# Fitting a helical minibinder to the strands of a cupin domain

A phenylalanine on one of the target's β-strands presents a broad aromatic ring to the binder, with valine and leucine side chains nearby and a glutamate in the adjoining loop. The target is a cupin domain protein from Alphaproteobacteria, and the minibinder is a 69-residue chain that meets it with two helices. Every structure and binding outcome described here comes from computation, and none from experiment.

Target sequence: MSKNLNPIVRSCATILTALAISSGAVAQDAALTDPDLYKTLFENDGVRVLEYRDEPGARTSMHEHPAFVVNALSAFERRLTLPDGKVLNRSFVPGQVLFSEGRTHMGENTGTTPTHIIMVELK

Starting binder: DKFSEMKEELKRMMRAHKRMLKAAEALEKEAKKTGDKNKEELVKFLKMAASAFRSQIKKMQRELIAENN

Predicted starting complex, target first:
Amino acid sequence: MSKNLNPIVRSCATILTALAISSGAVAQDAALTDPDLYKTLFENDGVRVLEYRDEPGARTSMHEHPAFVVNALSAFERRLTLPDGKVLNRSFVPGQVLFSEGRTHMGENTGTTPTHIIMVELK
Amino acid sequence: DKFSEMKEELKRMMRAHKRMLKAAEALEKEAKKTGDKNKEELVKFLKMAASAFRSQIKKMQRELIAENN
Repeated sequence: MSKNLNPIVRSCATILTALAISSGAVAQDAALTDPDLYKTLFENDGVRVLEYRDEPGARTSMHEHPAFVVNALSAFERRLTLPDGKVLNRSFVPGQVLFSEGRTHMGENTGTTPTHIIMVELK
Repeated sequence: DKFSEMKEELKRMMRAHKRMLKAAEALEKEAKKTGDKNKEELVKFLKMAASAFRSQIKKMQRELIAENN
């Protein structure tokens, strides 16, 4: 490591060093990253059925799902953030169904009502 | 191309639907064998969810036909 940096350049070098250390985190299973929000209801060699509940303002960790089907049990609003910073805003009504490919994301309840869903993960 | 993407998505959705039905059947057999009421309720939910998902698959099938025409 070079110690020849000027005092002014030190601030810039620190910033650049922090950016160079960015985002080595490995996405993990949702039931492991957010065990207080996800509850396993059923699991076999083909599927895992999770129940998810949260309150307005709640956020998950960045986590990974295989392909899944979401079934909304309540009306709610969510913001999903992908690893590259892309944001998806979604609204749900009770009975609504959504299929998604496997992905890594974090989610936030951006509405005024609880999130309540049953998620069927496809192994 | 949009048409190709829709076809691939439809294939994945159809496979997912089959797996949901298969899971509901497996859970139903277990629930009947053991008399587990919680599993009986989950079976009812999975069947309803699979039915709602089938409706979405049918919508996509109609959209695929329209896109091809």

That phenylalanine is target F99, and the glutamate is target E101. At the outset, the binder's first helix runs from these residues past V47 to F42, while its second lies against L41, N71 and V97. All mutations are in the binder, and each trial is compared with the incumbent, the best design up to that point.

## 1. Trial of E9H and K29A

E9H and K29A, both in the first helix, are predicted to boost binding. Binder E9 places a negative charge near target E101, whereas H9 rests against target F99. Exchanging repulsion for contact between rings is a plausible gain, although K29A is not tested separately. Position 29 has no lasting target contact in either form. Both mutations enter the incumbent.

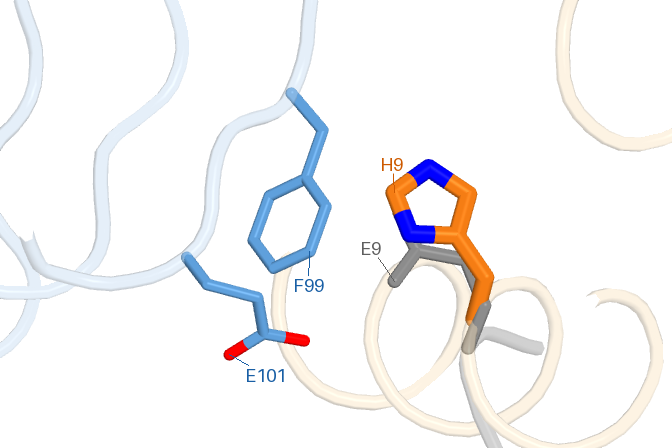
E9H beside target F99 and E101, with the old side chain in gray, the new one in orange and target residues in blue. These views use one predicted model apiece and draw its polar contacts as dashes; some don't hold up in repeat predictions, and the text doesn't count them.

## 2. Trial of L27V and E30Y

With L27V and E30Y, computed binding is essentially unchanged. The shorter V27 still meets target F42, and Y30 lies against a ring that E30 only grazes. Binder A26 also reaches F42, and binder K39 hydrogen-bonds to the backbone of target L41. The added contacts bring no net benefit, and the incumbent stands.

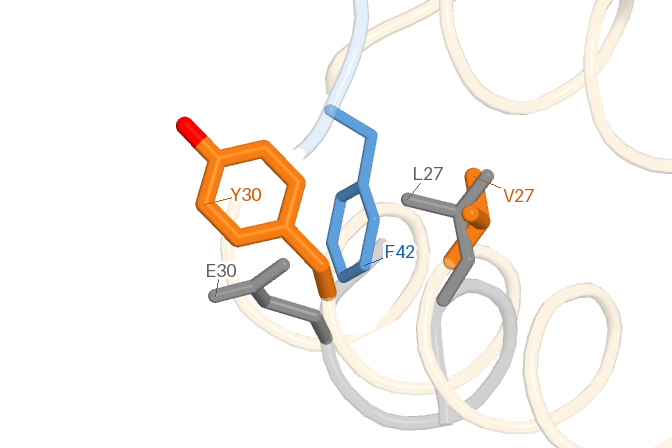
L27V and E30Y around target F42.

## 3. Trial of A23Q

A23Q is computed to be unfavorable. Glutamine keeps the alanine's contact with target V47 and adds a hydrogen bond to target N44, but the second helix's contacts shift. Binder F45 loses target L73, binder L46 trades target V49 for V120, and binder L42 gains target F42. The longer side chain may disturb how the helices sit, at a cost the hydrogen bond cannot repay. Alanine stays.

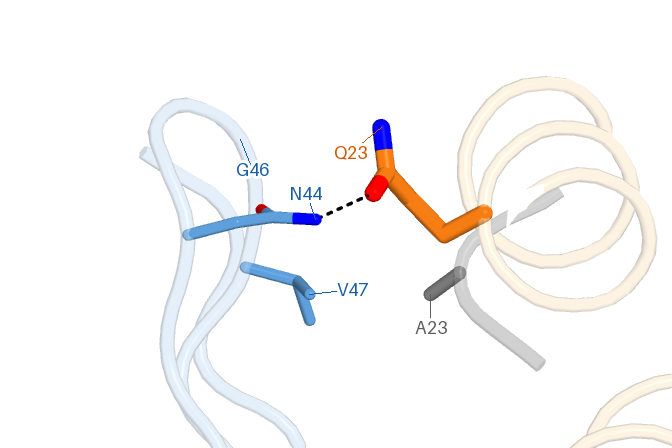
A23Q with target N44, G46 and V47.

## 4. Trial of L42M and L46W

Computed binding goes down sharply with L42M and L46W in the second helix. Binder M42 retains target L41 but exchanges V49 for F42. Binder W46 spreads over target F42, V47 and V49, where leucine touches only V49. Meanwhile binder F45 loses target N71 and I118. The bulky indole may wedge the helix away from the strands, though the methionine could share responsibility. Both leucines remain.

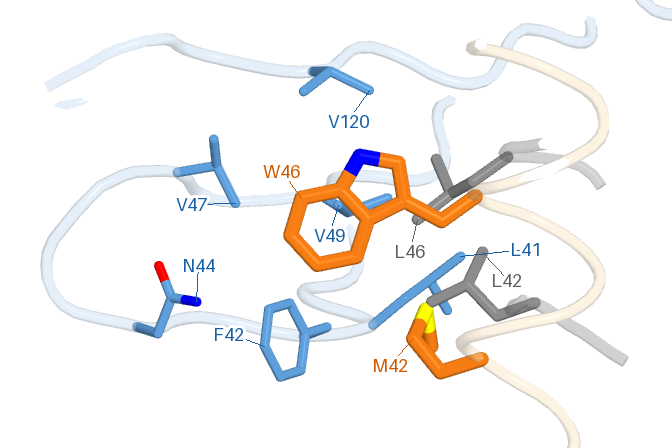
L42M and L46W among target L41, F42, N44, V47, V49 and V120.

## 5. Trial of L46M and F53W

L46M with F53W is predicted to be severely damaging. In the incumbent, binder L46 touches target V49, and binder F53 nestles among target V69, V97 and F99. The variant yields no reliable bound arrangement, so its contacts cannot be read. Tryptophan may be too large for the space that phenylalanine fills, but the two mutations cannot be separated. Neither is retained.

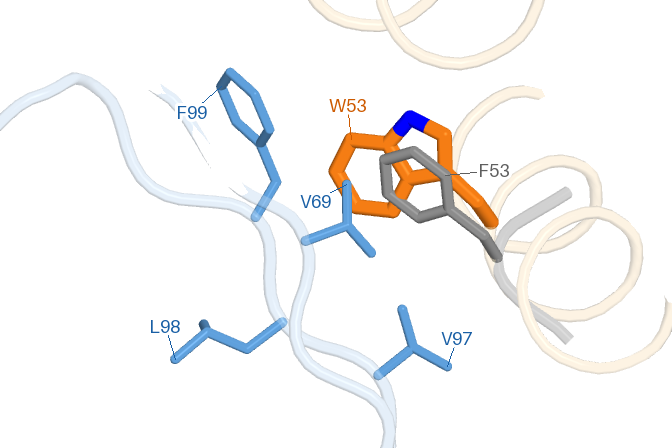
F53W with target V69, V97, L98 and F99.

## 6. Trial of M14K and Q56N

M14K and Q56N are predicted to be tolerated, with no clear change in binding. Position 14 makes no persistent target contact before or after. N56 preserves the glutamine's hydrogen bond to the backbone of target V97 while giving up its packing against that residue, so either amide appears able to serve. The incumbent is unaltered.

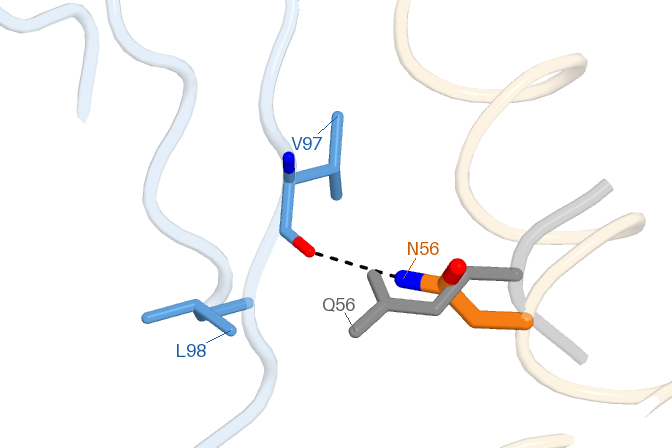
Q56N next to target V97 and L98.

## 7. Trial of R12H and A49E

Computed binding holds level with R12H and A49E. H12 lies against target F99 and E101 as the arginine does, but a hydrogen bond replaces the salt bridge to E101. In the second helix, E49 packs against target N71, which alanine scarcely reaches. The salt bridge therefore looks dispensable, unless the mutations offset each other. Neither is adopted.

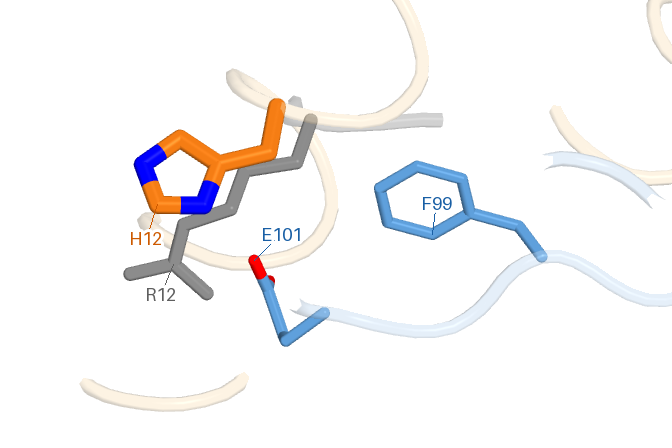
R12H beside target F99 and E101.

## 8. Trial of M20Q and A49E

Pairing M20Q with A49E is predicted to diminish binding. Binder M20 lies on target V69 and V120, whereas Q20 only brushes V69 and L122. Binder E49 now contacts target V69 as well as N71. Since A49E is tolerated in trial 7, suspicion falls on M20Q, which puts an amide over valines that offer it no polar side chain. The two polar substitutions might also be costly only in combination. The pair is set aside.

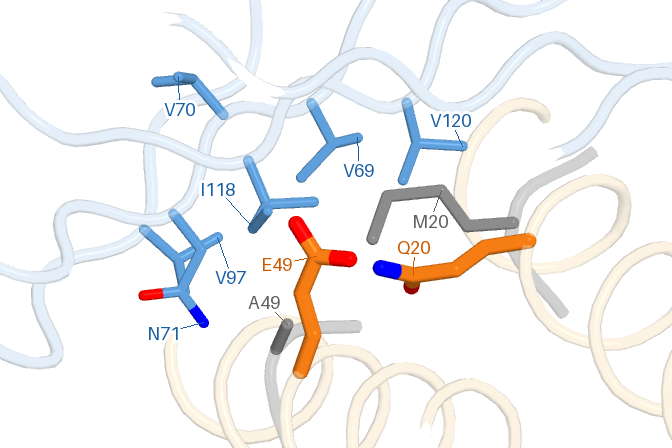
A49E and M20Q with target V69, V70, N71, V97, I118 and V120.

## 9. Trial of L42F

For L42F alone, computed binding goes down. Binder L42 contacts target L41 and V49, while the phenylalanine contacts target L41 and F42, and binder F45 loses target N71. The same shifts accompany methionine in trial 4, suggesting that a large hydrophobic group drawn toward target F42 unsettles this part of the helix. Leucine is kept.

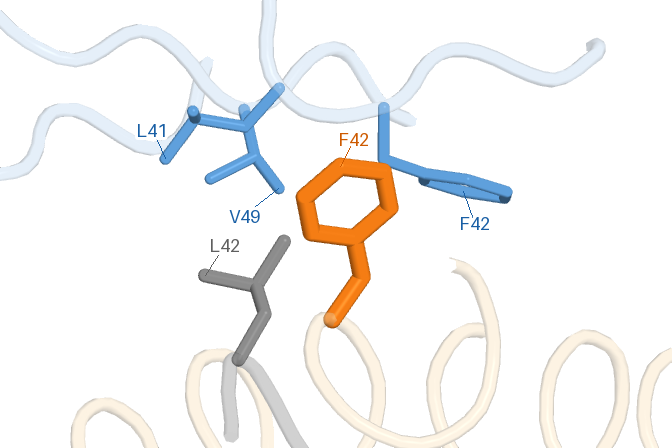
Binder mutation L42F with target L41, F42 and V49.

## 10. Trial of L42E and F45L

L42E and F45L together are computed to be neutral. Binder E42 touches target L41 alone, and binder L45 keeps target I118 but loses the phenylalanine's contacts with N71 and L73. In the first helix, A16 gains target L122 and A23 gains target F42. Losing V49 and N71 is thus unlikely to explain trial 9 by itself, and bulk at position 42 seems the better explanation. The incumbent stands.

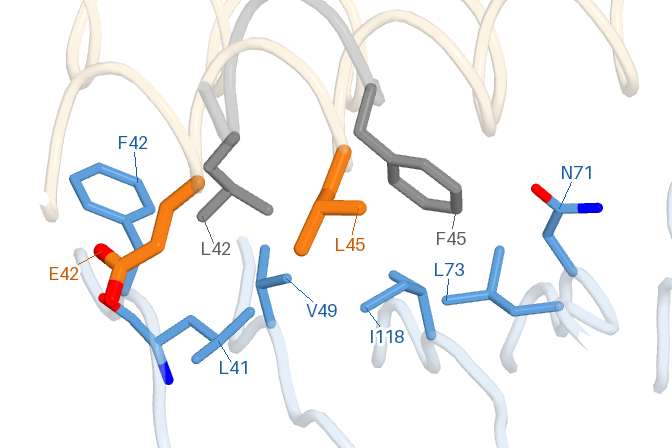
F45L and L42E with target L41, F42, V49, N71, L73 and I118.

## 11. Trial of A26D and Q56N

The combination of A26D and Q56N is predicted to be advantageous. Binder A26 hardly reaches target N44, but the carboxylate of D26 forms a hydrogen bond with it. N56 again bonds to the backbone of target V97. Elsewhere, binder H9 bonds to target E101, A16 meets target L122 and R19 meets target G46, while binder A23 loses target V47 and binder L42 and L46 lose target V49.

Because Q56N is part of a neutral pair in trial 6, the aspartate is the likelier source of the gain, though it is never tested alone. Both mutations pass into the incumbent.

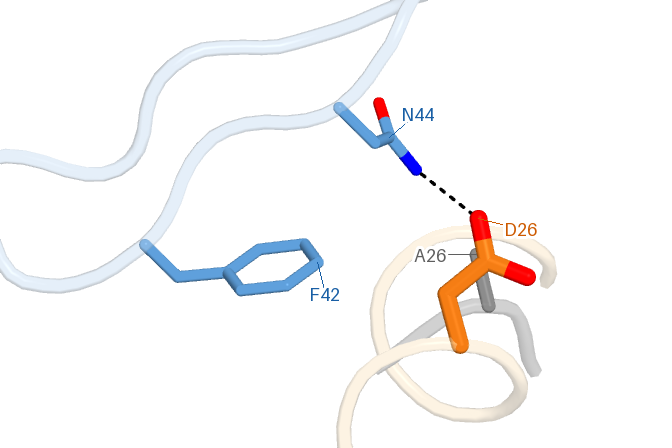
A26D with target F42 and N44.

## 12. Trial of N38K

N38K leaves computed binding about where it was. Neither asparagine nor lysine at this second-helix position holds a contact with the target, so the added charge has no evident partner there. It is not carried forward.

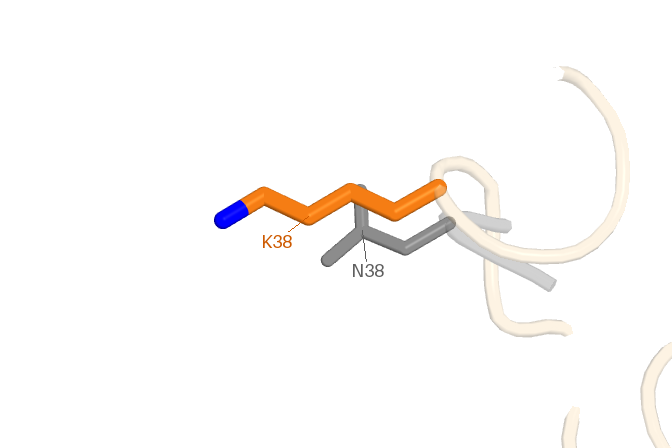
N38K, with no target residue near enough to be drawn.

## 13. Trial of R12G and M60F

Computed binding goes up with R12G and M60F. Glycine gives up the arginine's packing on target F99 and E101 and its salt bridge, leaving only glancing contact with F99 and L122. Binder H9 also loses its hydrogen bond to E101, and position 60 has no stable target contact as either residue. The contacts do not explain this gain, and neither mutation can be credited alone. Both join the incumbent.

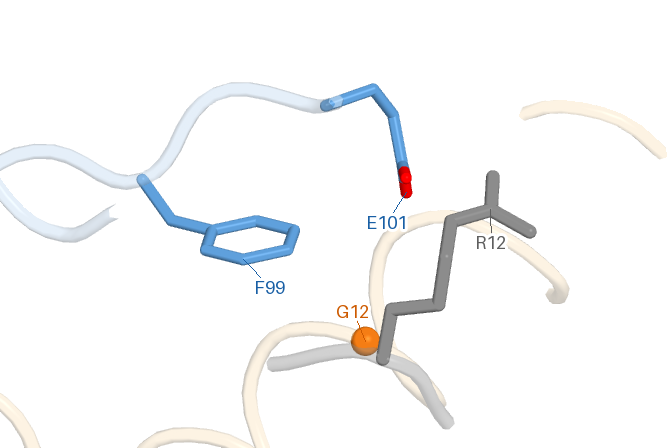
R12G near target F99 and E101.

## 14. Trial of A23P and F53R

A23P with F53R is computed to be strongly unfavorable. Binder A23 now rests on target F42, and F53 still sits among target V69, V97 and F99, but the variant has no dependable modelled placement. Either mutation could be responsible, since proline interrupts a helix's backbone hydrogen bonds and arginine brings charge into a hydrophobic cluster. Both are discarded.

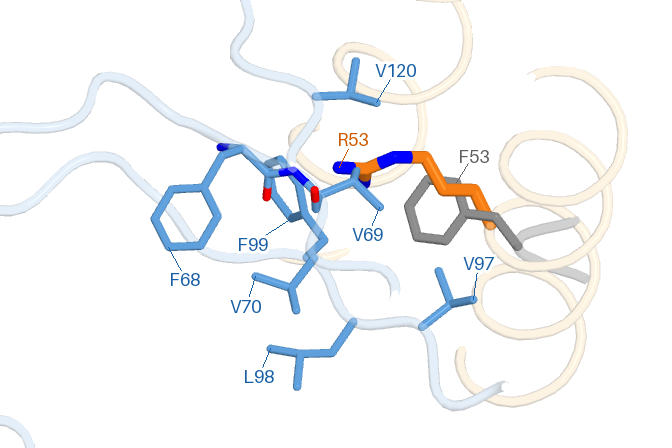
F53R, with the variant laid onto the earlier design's pose, among target F68, V69, V70, V97, L98, F99 and V120.

## 15. Trial of A23H

A23H by itself is predicted to diminish binding greatly. The alanine fits against target F42, whereas with histidine no bound arrangement emerges with confidence. Taken with the glutamine of trial 3, this suggests that position 23 has room for little more than a methyl group. Alanine is retained.

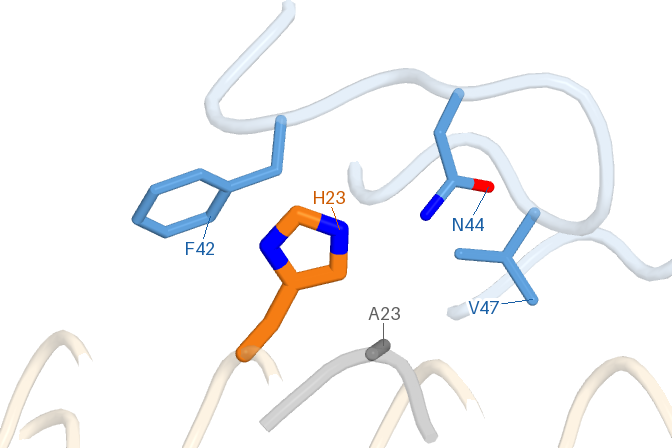
A23H with target F42, N44 and V47.

## 16. Trial of F3L and G12N

F3L and G12N make no appreciable difference to computed binding. Position 3 remains without a regular target partner. N12 restores packing on target F99 and hydrogen-bonds to target E101, which binder H9 also packs against and bonds to. As in trials 7 and 13, predicted binding does not follow the contacts made with E101. The incumbent keeps F3 and G12.

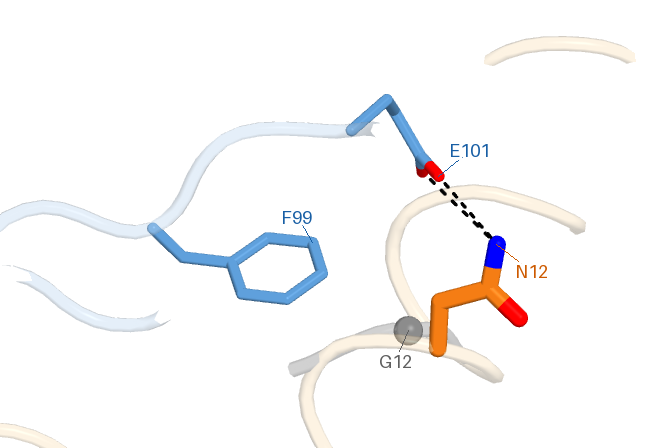
G12N beside target F99 and E101.

## 17. Trial of F45I

The single mutation F45I is computed to be favorable. Binder F45 presses on target N71, L73 and I118, which isoleucine only skims, and binder A49 gains contact with target N71. Removing the ring may let the second helix settle closer to the strands, an inference compatible with the tolerance of leucine in trial 10. I45 becomes part of the incumbent.

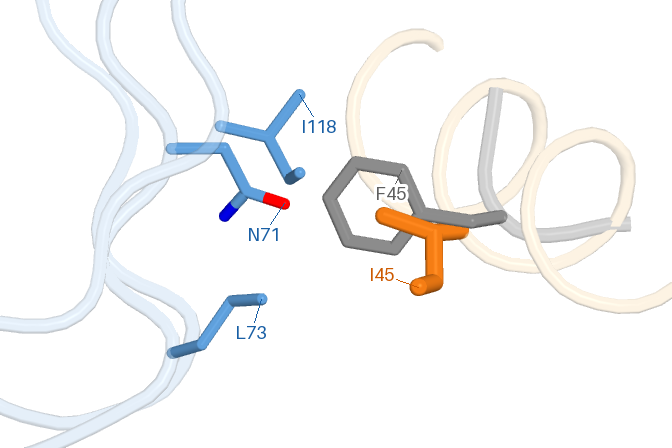
F45I with target N71, L73 and I118.

## 18. Trial of R19L and I45L

R19L with I45L is predicted to be tolerated, without a gain. L19 keeps contact with target G46 and L122 but loses V47 and the arginine's hydrogen bonds to the backbone of G46 and K123. Binder R15 takes up a bond to the K123 backbone, and L45 packs against target L73 and I118, either of which may compensate. The incumbent is unchanged.

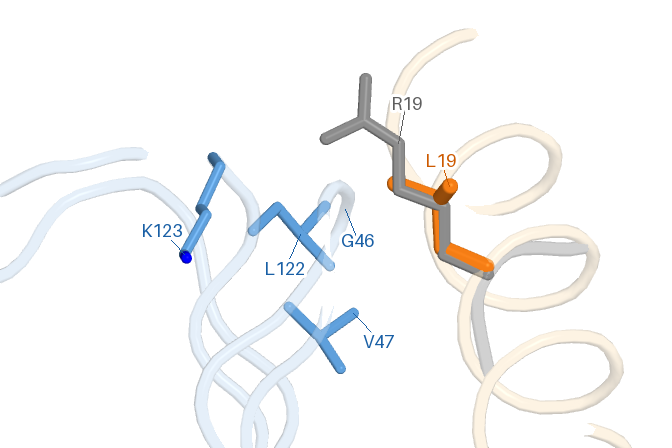
R19L with target G46, V47, L122 and K123.

## 19. Trial of A52L

Computed binding stays much the same with A52L. Leucine lies against target G95 and V97, which the alanine only just reaches. This part of the strand appears to have room for a larger side chain without rewarding it, and the mutation is not kept.

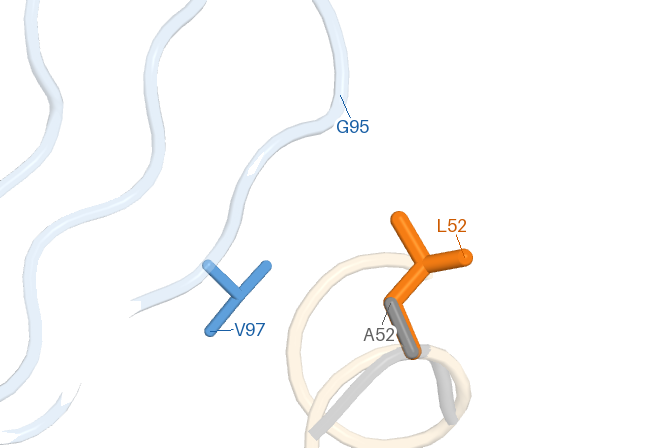
A52L beside target G95 and V97.

## What the target wants from a binder

The best design is the incumbent from trial 17, carrying E9H, R12G, A26D, K29A, F45I, Q56N and M60F. Its interface is modelled with confidence, and its predicted binding is far better than that of the starting design.

Final binder: DKFSEMKEHLKGMMRAHKRMLKAAEDLEAEAKKTGDKNKEELVKILKMAASAFRSNIKKFQRELIAENN

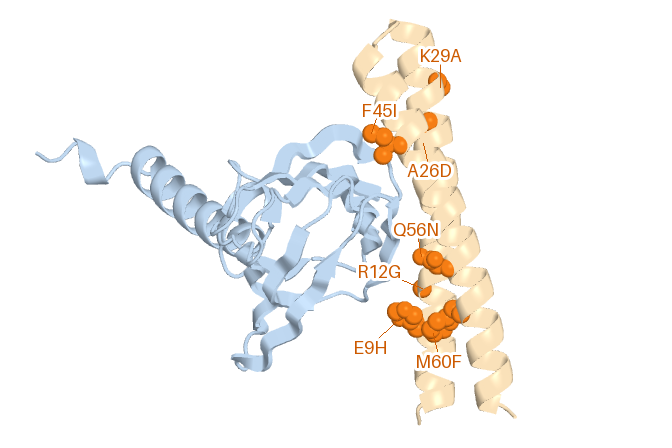
The whole final complex, with the target in pale blue, the binder in pale orange and side chains that differ from the start as orange spheres.

The predictions favor a closely fitted hydrophobic center. Binder F53 sits among target V69, V97 and F99, binder M20 covers V69, and binder H9, M13 and A16 line F99. Variants that make position 20 polar or replace F53 fare worse, although each carries a second mutation. Around target F42, the favored design places binder A23, D26, L27 and E30, and the small size of A23 is its best-supported requirement. On the second helix, the predictions prefer leucine to phenylalanine at position 42 and isoleucine to phenylalanine at 45, and they disfavor both variants that replace L46.

At the margins, the favored design uses short polar side chains, with binder D26 bonding to target N44 and binder N56 to the backbone of target V97. Binder R19 bonds to the backbone of target G46 and K123, but appears replaceable. Near target E101, the predictions seem to favor removing the like charge at binder position 9, without requiring a salt bridge from position 12. They argue against added bulk at binder positions 23 and 42, and probably at 46 and 53, even where a larger side chain offers new contacts.